# A nanobody against a RelE/ParE family toxin

A phenylalanine on a short strand near the N-terminus marks this site on a bacterial type II toxin-antitoxin system toxin of the RelE/ParE family. Beside it, helices present leucines, alanines, a tyrosine and an arginine to the binder, a 123-residue nanobody. The complexes described here are computer models, and every outcome is a prediction rather than a measurement.

Target sequence: MKLVFSPVAIEDLQRLYIFISERNPSSLKKAAKRLRQAFEILKEHPLIGYELDHLTGIRELLVPFGKGNYVIRYRAEKKRVSIAHLWHSREDREAKEA

Starting nanobody: QVQLVESGGGLVQAGGSLRLSCTASGRTSDIFNMAWFRQAPGKERDRVSAIIIISDTTWYHDSVKGRFTISRDNAKNTVYLQMNSLKPEDTAVYYCAAGVFFTSRDPSKYDYWGQGTQVTVSS

Structure prediction before any mutation:
């Protein structure tokens, strides 16, 4: 299955990097590894995340890390997985979402 | 630990072409993106092109769009920069870089660097 990042998801990765490096920079490589493993899981098992909306196919995958979770919001499409948003549950989600 | 080795630089006349290669070894599964940077004398290191490994999403600096193409061979852990229609302004040391978290134009955000390869474009 093909994996695609939206422009917003690329910005979210940069924001996550800054968030982690300000709080616990020594965990950056472990965080990156956990996220890459999650992306590979989504490529192989696109339907593994919780379905938020049946009509649009939007799902969320929670990825435990530290004292919270990464949340990957994505769409499982016919031939691809489209990553729409990413954040950590300890971020201020209201500042990053609509 | 990841090691990056560049090759393919050299001297070429304006309008010519070169293909740069960057081969990664070691813990290459840790790499999220690979990028080409260049640094001309008296200038800062600037990102020329990048590719996200898991998705093959590419980025190009406006000054090279349509002339340069980044590609990769996943089986060989190698990224290429095909440089066509070269201009004297493309003269620089070209560096391969790898990042583990995200892609950026900021060189300080990259975790691994090659030693660089000189590209000289003469008129």
């Amino acid at each position: 299955m093909k994996l695609v990042f939206s422009p917003v998801a690329i910005e979210d990765l940069q924001r996550l990097y800054i968030f982690i490096s300000e709080r616990n920079p020594s965990s950056l490589k472990k965080a990156a590894k956990r996220l890459r493993q999650a992306f590979e899981i989504l490529k192989e098992h696109p339907l593994i995340g919780y379905e938020l909306d049946h009509l649009t196919g939007i799902r969320e995958l929670l990825v435990p890390f530290g004292k919270g979770n990464y949340v990957i919001r994505y769409r499982a499409e016919k031939k691809r997985v489209s990553i729409a948003h990413l954040w950590h549950s300890r971020e201020d989600r209201e500042a990053k979402e609509a | 630990q990841v090691q990056l080795v560049e090759s393919g630089g050299g001297l070429v006349q304006a309008g010519g072409s070169l293909r740069l290669s960057c081969t990664a070894s070691g813990r290459t599964s840790d790499i999220f993106n690979m990028a080409w940077f260049r640094q001309a004398p008296g200038k800062e290191r600037d990102r020329v092109s990048a590719i996200i490994i898991i998705s093959d999403t590419t980025w190009y600096h406006d000054s090279v769009k349509g002339r340069f193409t980044i590609s990769r061979d996943n089986a060989k852990n190698t990224v290429y920069l095909q440089m066509n229609s070269l201009k004297p302004e493309d003269t620089a040391v070209y560096y391969c870089a790898a990042g583990v978290f995200f892609t950026s134009r900021d060189p300080s955000k990259y975790d691994y660097w090659g030693q660089g390869t000189q590209v000289t474009v003469s008129s």

Numbering runs sequentially along each chain, with no antibody scheme. Every mutation is in the binder, and each variant is built on and compared with the incumbent, the best design so far.

## Isoleucine in place of Phe32

Isoleucine in place of Phe32 is predicted to make a much poorer binder. In the starting design this CDR1 ring lies against the target's Phe5 and Leu13, and the variant has no reliable modelled pose. Isoleucine is also hydrophobic, but probably lacks the reach and flat face to cover that surface.

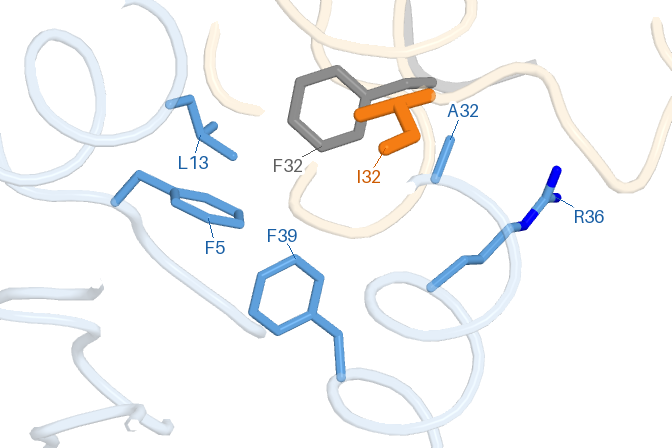
Isoleucine in place of Phe32 near the target's Phe5, Leu13 and Phe39, with the old side chain gray, the new one orange and target residues blue. Here and below, any dashes link polar atoms that lie close in one sampled model; only those that persist from model to model count as bonds in the text.

## Asparagine in place of Ile52

The expected effect of asparagine in place of Ile52 is beneficial, and this variant becomes the incumbent. Isoleucine in CDR2 rests on the target's Phe5, which asparagine only grazes. CDR1 also rearranges: Ser29 and Asp30 give up their bonds to the target's Arg36, including a salt bridge, and meet its Lys33, while the binder's Thr28 gains a backbone hydrogen bond with Arg36. These exchanges do not readily explain the gain.

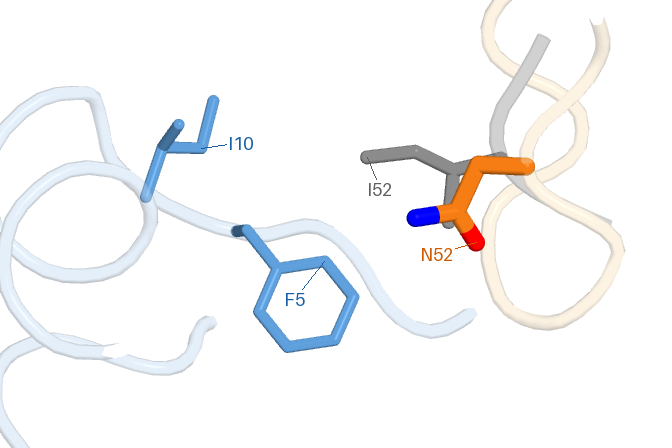
Asparagine in place of Ile52, with the target's Phe5 and Ile10.

## Alanine in place of Ser55

With alanine in place of Ser55, the complex is expected to form far less readily. The CDR2 serine lies against the target's Phe5, and the variant cannot be placed with confidence. That contact does not explain why losing a hydroxyl costs so much in this background.

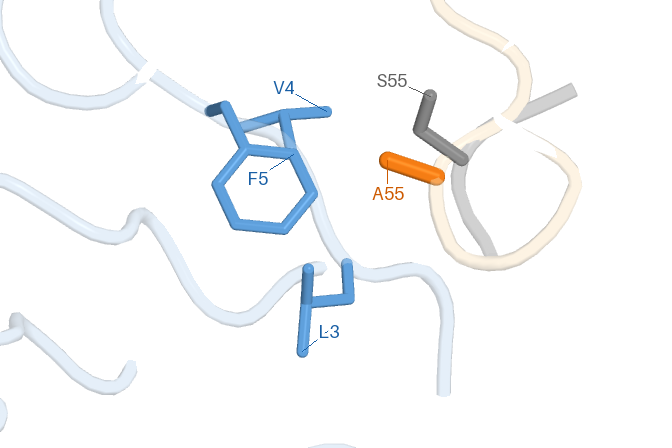
Alanine in place of Ser55, with the target's Leu3, Val4 and Phe5.

## Isoleucine in place of Phe101

Predicted binding after isoleucine in place of Phe101 is sharply reduced. This CDR3 ring sits among the target's Leu16, Tyr17, Ile20, Ala31, Ala32 and Leu35, a hydrophobic pocket between helices. No dependable pose remains, suggesting that a smaller, branched side chain cannot fill it.

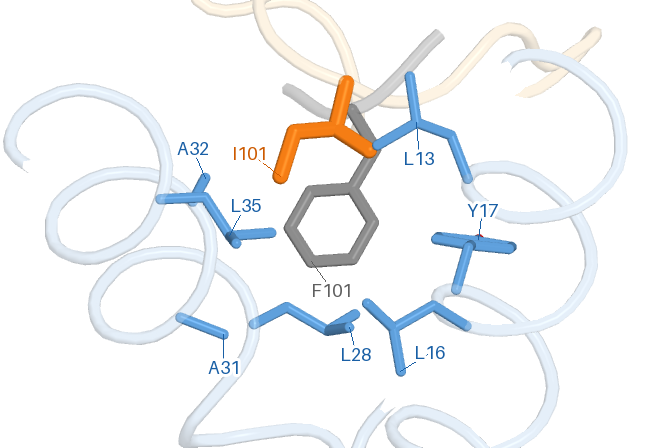
Isoleucine in place of Phe101, with target residues including Leu16, Tyr17, Ala32 and Leu35.

## Leu53, Met100, Val101 and Asn112

Leucine in place of Ile53, methionine in place of Val100, valine in place of Phe101 and asparagine in place of Tyr112 together greatly hinder predicted binding. The original residues touch the target's Arg36, Ala32, helical pocket and Lys29, respectively, and the variant finds no settled position. Shrinking residue 101 is a plausible cause, though not isolated here.

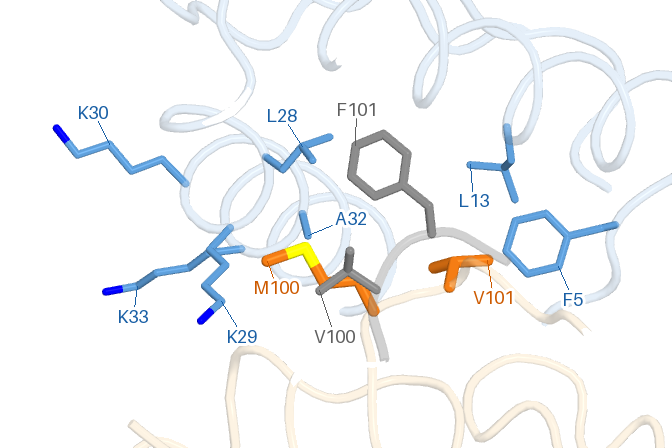
Valine in place of Phe101 and methionine in place of Val100, laid onto the incumbent's pose near the target's Leu13, Leu28 and Ala32.

## Glutamine in place of Lys109

Glutamine in place of Lys109 brings a large decrease in computed affinity. The CDR3 lysine leans on the target's Tyr17, and the variant's placement is uncertain. Lysine's long chain suits an aromatic face, but this contact hardly accounts for so large a loss.

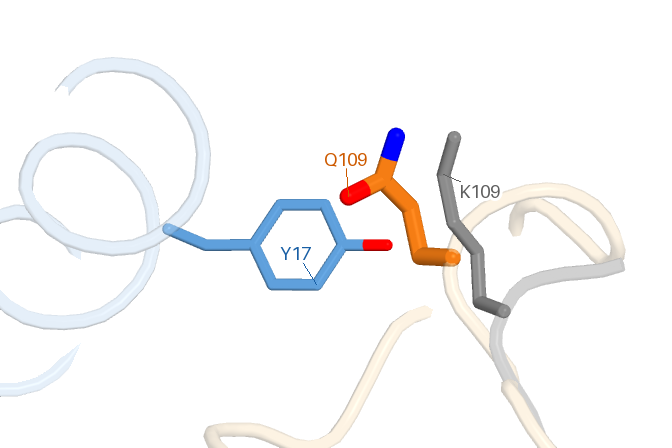
Glutamine in place of Lys109, with the target's Tyr17.

## Ala33, Ile52, Ala55 and Pro104

Alanine in place of Asn33, isoleucine in place of Asn52, alanine in place of Ser55 and proline in place of Ser104 are predicted to make a better binder. All four pass into the new incumbent.

The restored Ile52 again covers the target's Phe5, and Ala55 reaches its Leu3 as well as Phe5. In CDR1, Ser29 and Asp30 recover their backbone hydrogen bonds with the target's Arg36, replacing the one from Thr28, and Phe32 gains contact with the target's Leu13. Positions 33 and 104 make no steady contact before or after, so any effect is presumably on loop shape. No single mutation can take the credit, but Ala55, damaging on its own earlier, is evidently acceptable in this company.

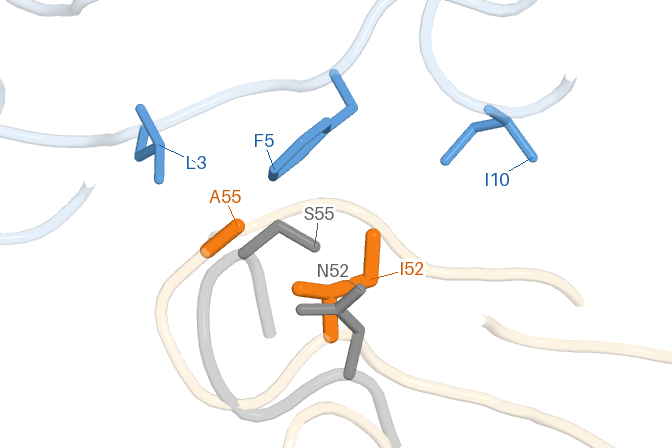
Alanine in place of Ser55 and isoleucine in place of Asn52, with the target's Leu3, Phe5 and Ile10.

## Glutamine in place of Lys109, in the new background

This time glutamine in place of Lys109 has no appreciable expected effect on affinity, and the incumbent stays. Lysine now only brushes the target's Tyr17, whereas glutamine rests against it. A like-charge approach between the binder's Arg72 and the target's Lys43 also disappears, without evident benefit. The cost of this mutation seems to depend on the surrounding design.

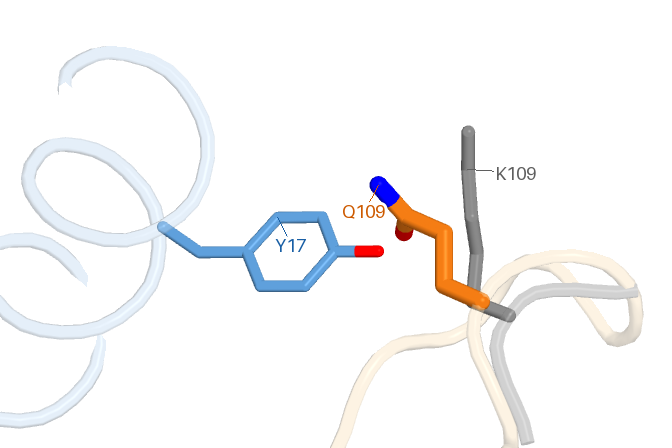
Glutamine in place of Lys109, beside the target's Tyr17.

## Val57, Thr100, Gly101 and Trp112

Given valine in place of Thr57, threonine in place of Val100, glycine in place of Phe101 and tryptophan in place of Tyr112, the modelled complex forms much less readily. In the incumbent, Thr57, Val100 and Tyr112 hydrogen-bond to the target's Phe5 backbone, Arg36 and Lys29, respectively. The variant has no credible pose. Glycine would leave the helical pocket empty, although the other mutations may contribute.

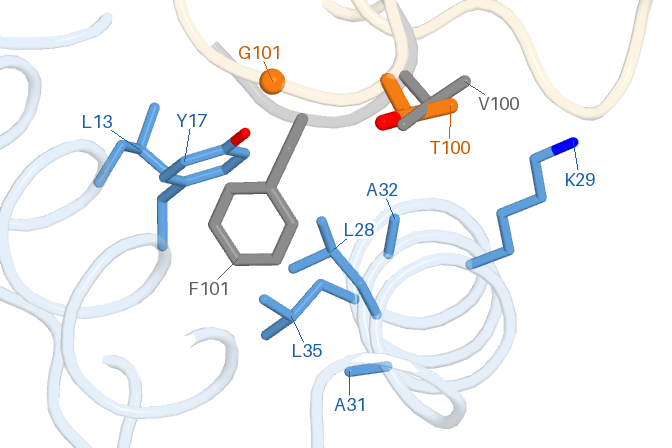
Glycine in place of Phe101 and threonine in place of Val100, laid onto the incumbent's pose near the target's Tyr17, Leu28 and Leu35.

## Lysine in place of Thr57

Computed binding after lysine in place of Thr57 falls steeply. The CDR2 threonine both touches the target's Phe5 and hydrogen-bonds to its backbone, and the variant cannot be positioned reliably. A short hydroxyl side chain suits a strand edge, whereas lysine probably overshoots it and brings charge to a nonpolar patch.

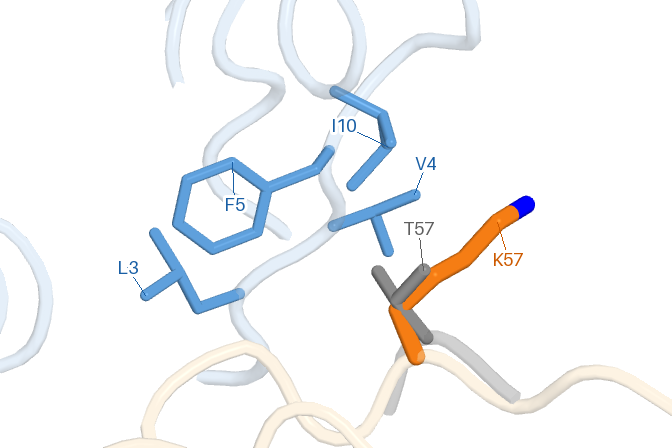
Lysine in place of Thr57, laid onto the incumbent's pose near the target's Val4, Phe5 and Ile10.

## Tyr32, Trp52, Asp101 and Thr102

Tyrosine in place of Phe32, tryptophan in place of Ile52, aspartate in place of Phe101 and threonine in place of Phe102 severely hinder predicted binding. Phe32 lies against the target's Leu13, Arg36 and Phe39, Ile52 against its Phe5, and Phe102 against its Gln14 and Tyr17. No convincing pose survives. Burying aspartate in the pocket that holds Phe101 is likely to be costly, but the four effects cannot be separated.

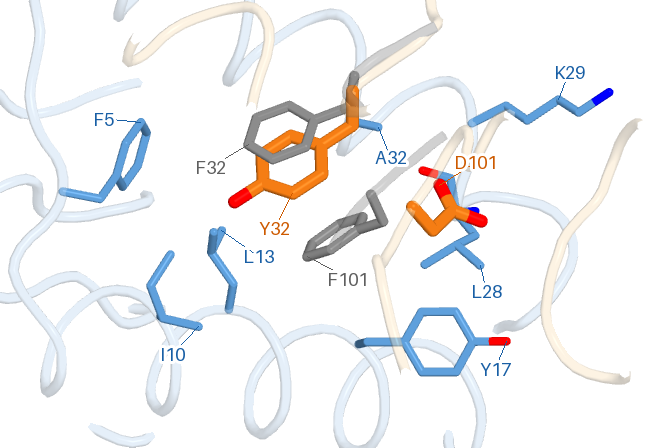
Aspartate in place of Phe101 and tyrosine in place of Phe32, laid onto the incumbent's pose near the target's Phe5, Leu13 and Tyr17.

## Leucine in place of Val100

Leucine in place of Val100 decreases the expected affinity. The longer CDR3 side chain reaches the target's Leu28 and Lys29, but the backbone hydrogen bond from position 100 to its Arg36 is lost. The binder's Asp30 loses a similar bond, while Ile31 gains one. The added bulk may shift the loop, at a cost the new packing does not repay.

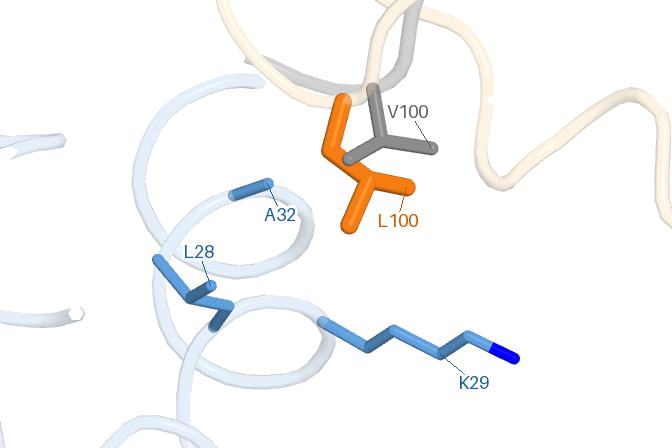
Leucine in place of Val100, with the target's Leu28, Lys29 and Ala32.

## Gln30, Trp54, Met56 and Val57

Glutamine in place of Asp30, tryptophan in place of Ile54, methionine in place of Asp56 and valine in place of Thr57 are predicted to leave a far poorer binder. In the incumbent, Asp30 bonds to the target's Arg36, Ile54 nestles against its Leu3, Phe39 and Glu40, and Asp56 pairs backbone to backbone with its Leu3. The variant lacks a trustworthy pose. Tryptophan may crowd this corner, and valine lacks the hydroxyl that binds the strand.

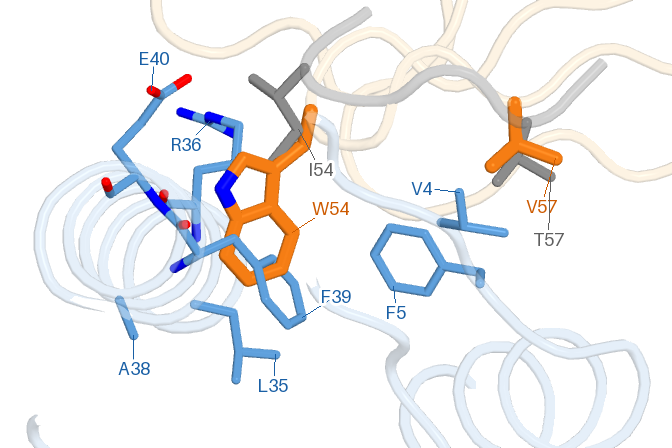
Tryptophan in place of Ile54 and valine in place of Thr57, laid onto the incumbent's pose near the target's Phe5, Phe39 and Glu40.

## Val31, Thr54, His56 and Asp102

The computed effect of valine in place of Ile31, threonine in place of Ile54, histidine in place of Asp56 and aspartate in place of Phe102 is strongly detrimental. Ile31 only skims the target's Arg36, but the other three engage its strand and helices. No clear pose emerges, perhaps because smaller, polar residues at 54 and 102 uncover the target's Phe39 and Tyr17.

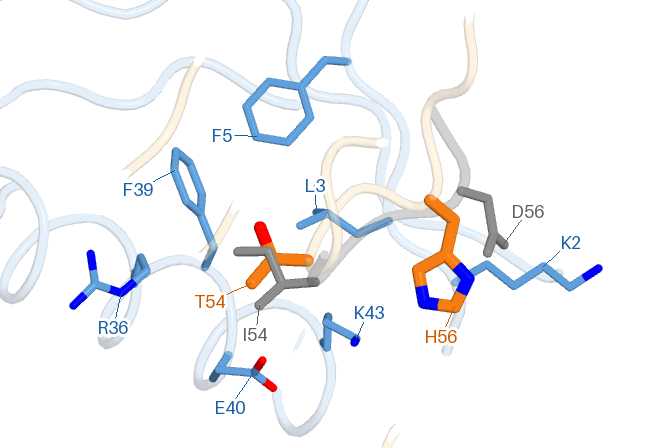
Threonine in place of Ile54 and histidine in place of Asp56, laid onto the incumbent's pose near the target's Lys2, Leu3 and Phe39.

## Gln31, Phe57, His101 and Ile109

With glutamine in place of Ile31, phenylalanine in place of Thr57, histidine in place of Phe101 and isoleucine in place of Lys109, the complex should form far less readily, by prediction. Ile31 and Lys109 make only glancing contacts, so suspicion falls on the other two positions, though the pose is too uncertain to tell. Phenylalanine cannot supply threonine's hydrogen bond, and histidine's ring may be too small and polar for the pocket.

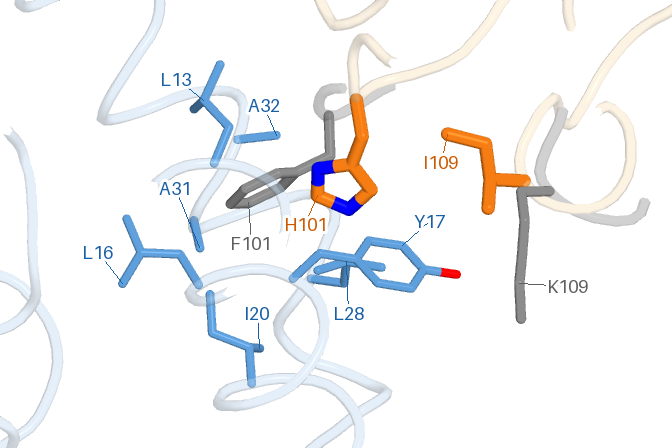
Histidine in place of Phe101 and isoleucine in place of Lys109, laid onto the incumbent's pose near the target's Leu16, Tyr17 and Ile20.

## Leu52, Ser55, Glu56 and Val57

Modelled binding after leucine in place of Ile52, serine in place of Ala55, glutamate in place of Asp56 and valine in place of Thr57 is greatly reduced. Here a pose persists, and it shows CDR2 loosening from the target's strand. Leu52 leaves the target's Phe5, Ser55 keeps Phe5 but loses Leu3, and Glu56 makes no steady contact. Val57 touches the target's Ile10 instead of bonding to the Phe5 backbone, and the binder's Ile54 loses its hydrogen bond with the target's Lys43. Conservative mutations, taken together, can apparently undo a close fit.

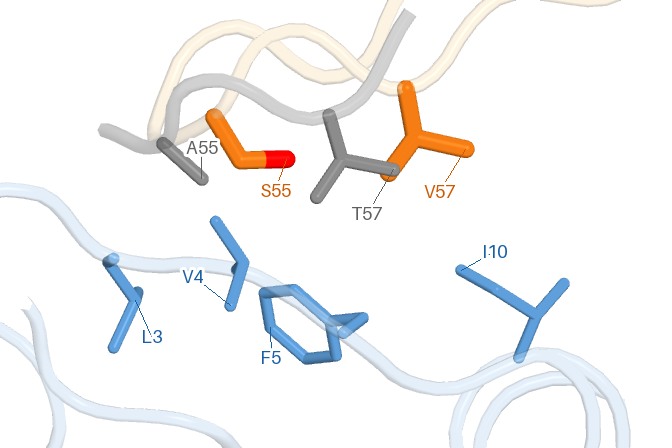
Valine in place of Thr57 and serine in place of Ala55, with the target's Leu3, Phe5 and Ile10.

## Valine in place of Thr103

Valine in place of Thr103 helps predicted binding and is carried forward. The CDR3 threonine just reaches the target's Ile10, and valine makes no steady contact at all. The binder's Phe101, however, gains contact with the target's Ala31. Exchanging a hydroxyl for a methyl group may seat the loop better, an indirect effect that the contacts only hint at.

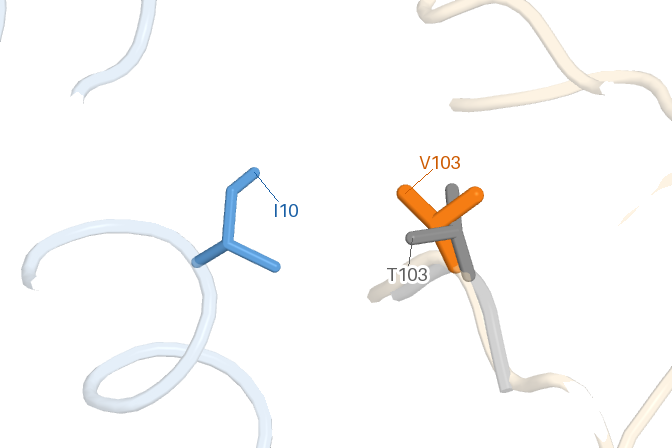
Valine in place of Thr103, with the target's Ile10.

## The resulting design

This last variant is the best overall, with a confidently modelled interface and far better predicted binding than the start. It differs from the start by Ala33, Ala55, Val103 and Pro104, of which only Ala55 steadily touches the target.

Final nanobody: QVQLVESGGGLVQAGGSLRLSCTASGRTSDIFAMAWFRQAPGKERDRVSAIIIIADTTWYHDSVKGRFTISRDNAKNTVYLQMNSLKPEDTAVYYCAAGVFFVPRDPSKYDYWGQGTQVTVSS

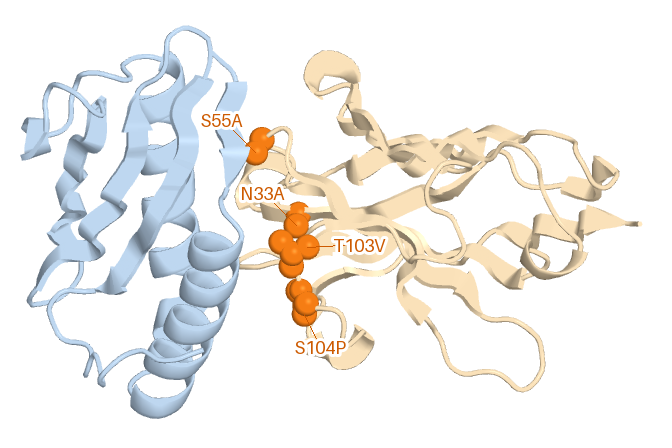
The final complex, with the target pale blue, the binder pale orange and side chains that differ from the start as orange spheres.

## What the target asks of a binder

The predictions favor a large, nonpolar aromatic side chain at binder position 101, filling the pocket lined by the target's Leu13, Leu16, Tyr17, Ile20, Leu28, Ala31, Ala32 and Leu35. They also favor phenylalanine at 32, against the target's Phe5, Leu13 and Phe39. The binder's Phe102 covers the target's Gln14 and Tyr17, although it is never tested alone.

Along the target's strand, the favored CDR2 combines hydrophobic Ile54, a small residue at 55, backbone pairing through Asp56 and the hydroxyl of Thr57. Position 52 accepts isoleucine or asparagine, depending on context. The target's Arg36 is met by backbone hydrogen bonds from Ser29, Asp30 and Val100, and by a salt bridge from Asp30.

The models argue against smaller or polar residues at 101, isoleucine at 32, extra bulk at 100 and loss of the hydroxyl at 57. They suggest that gains can come from loop positions beside the main contacts, and that mutations at 55 or 109 need judging afresh in each background.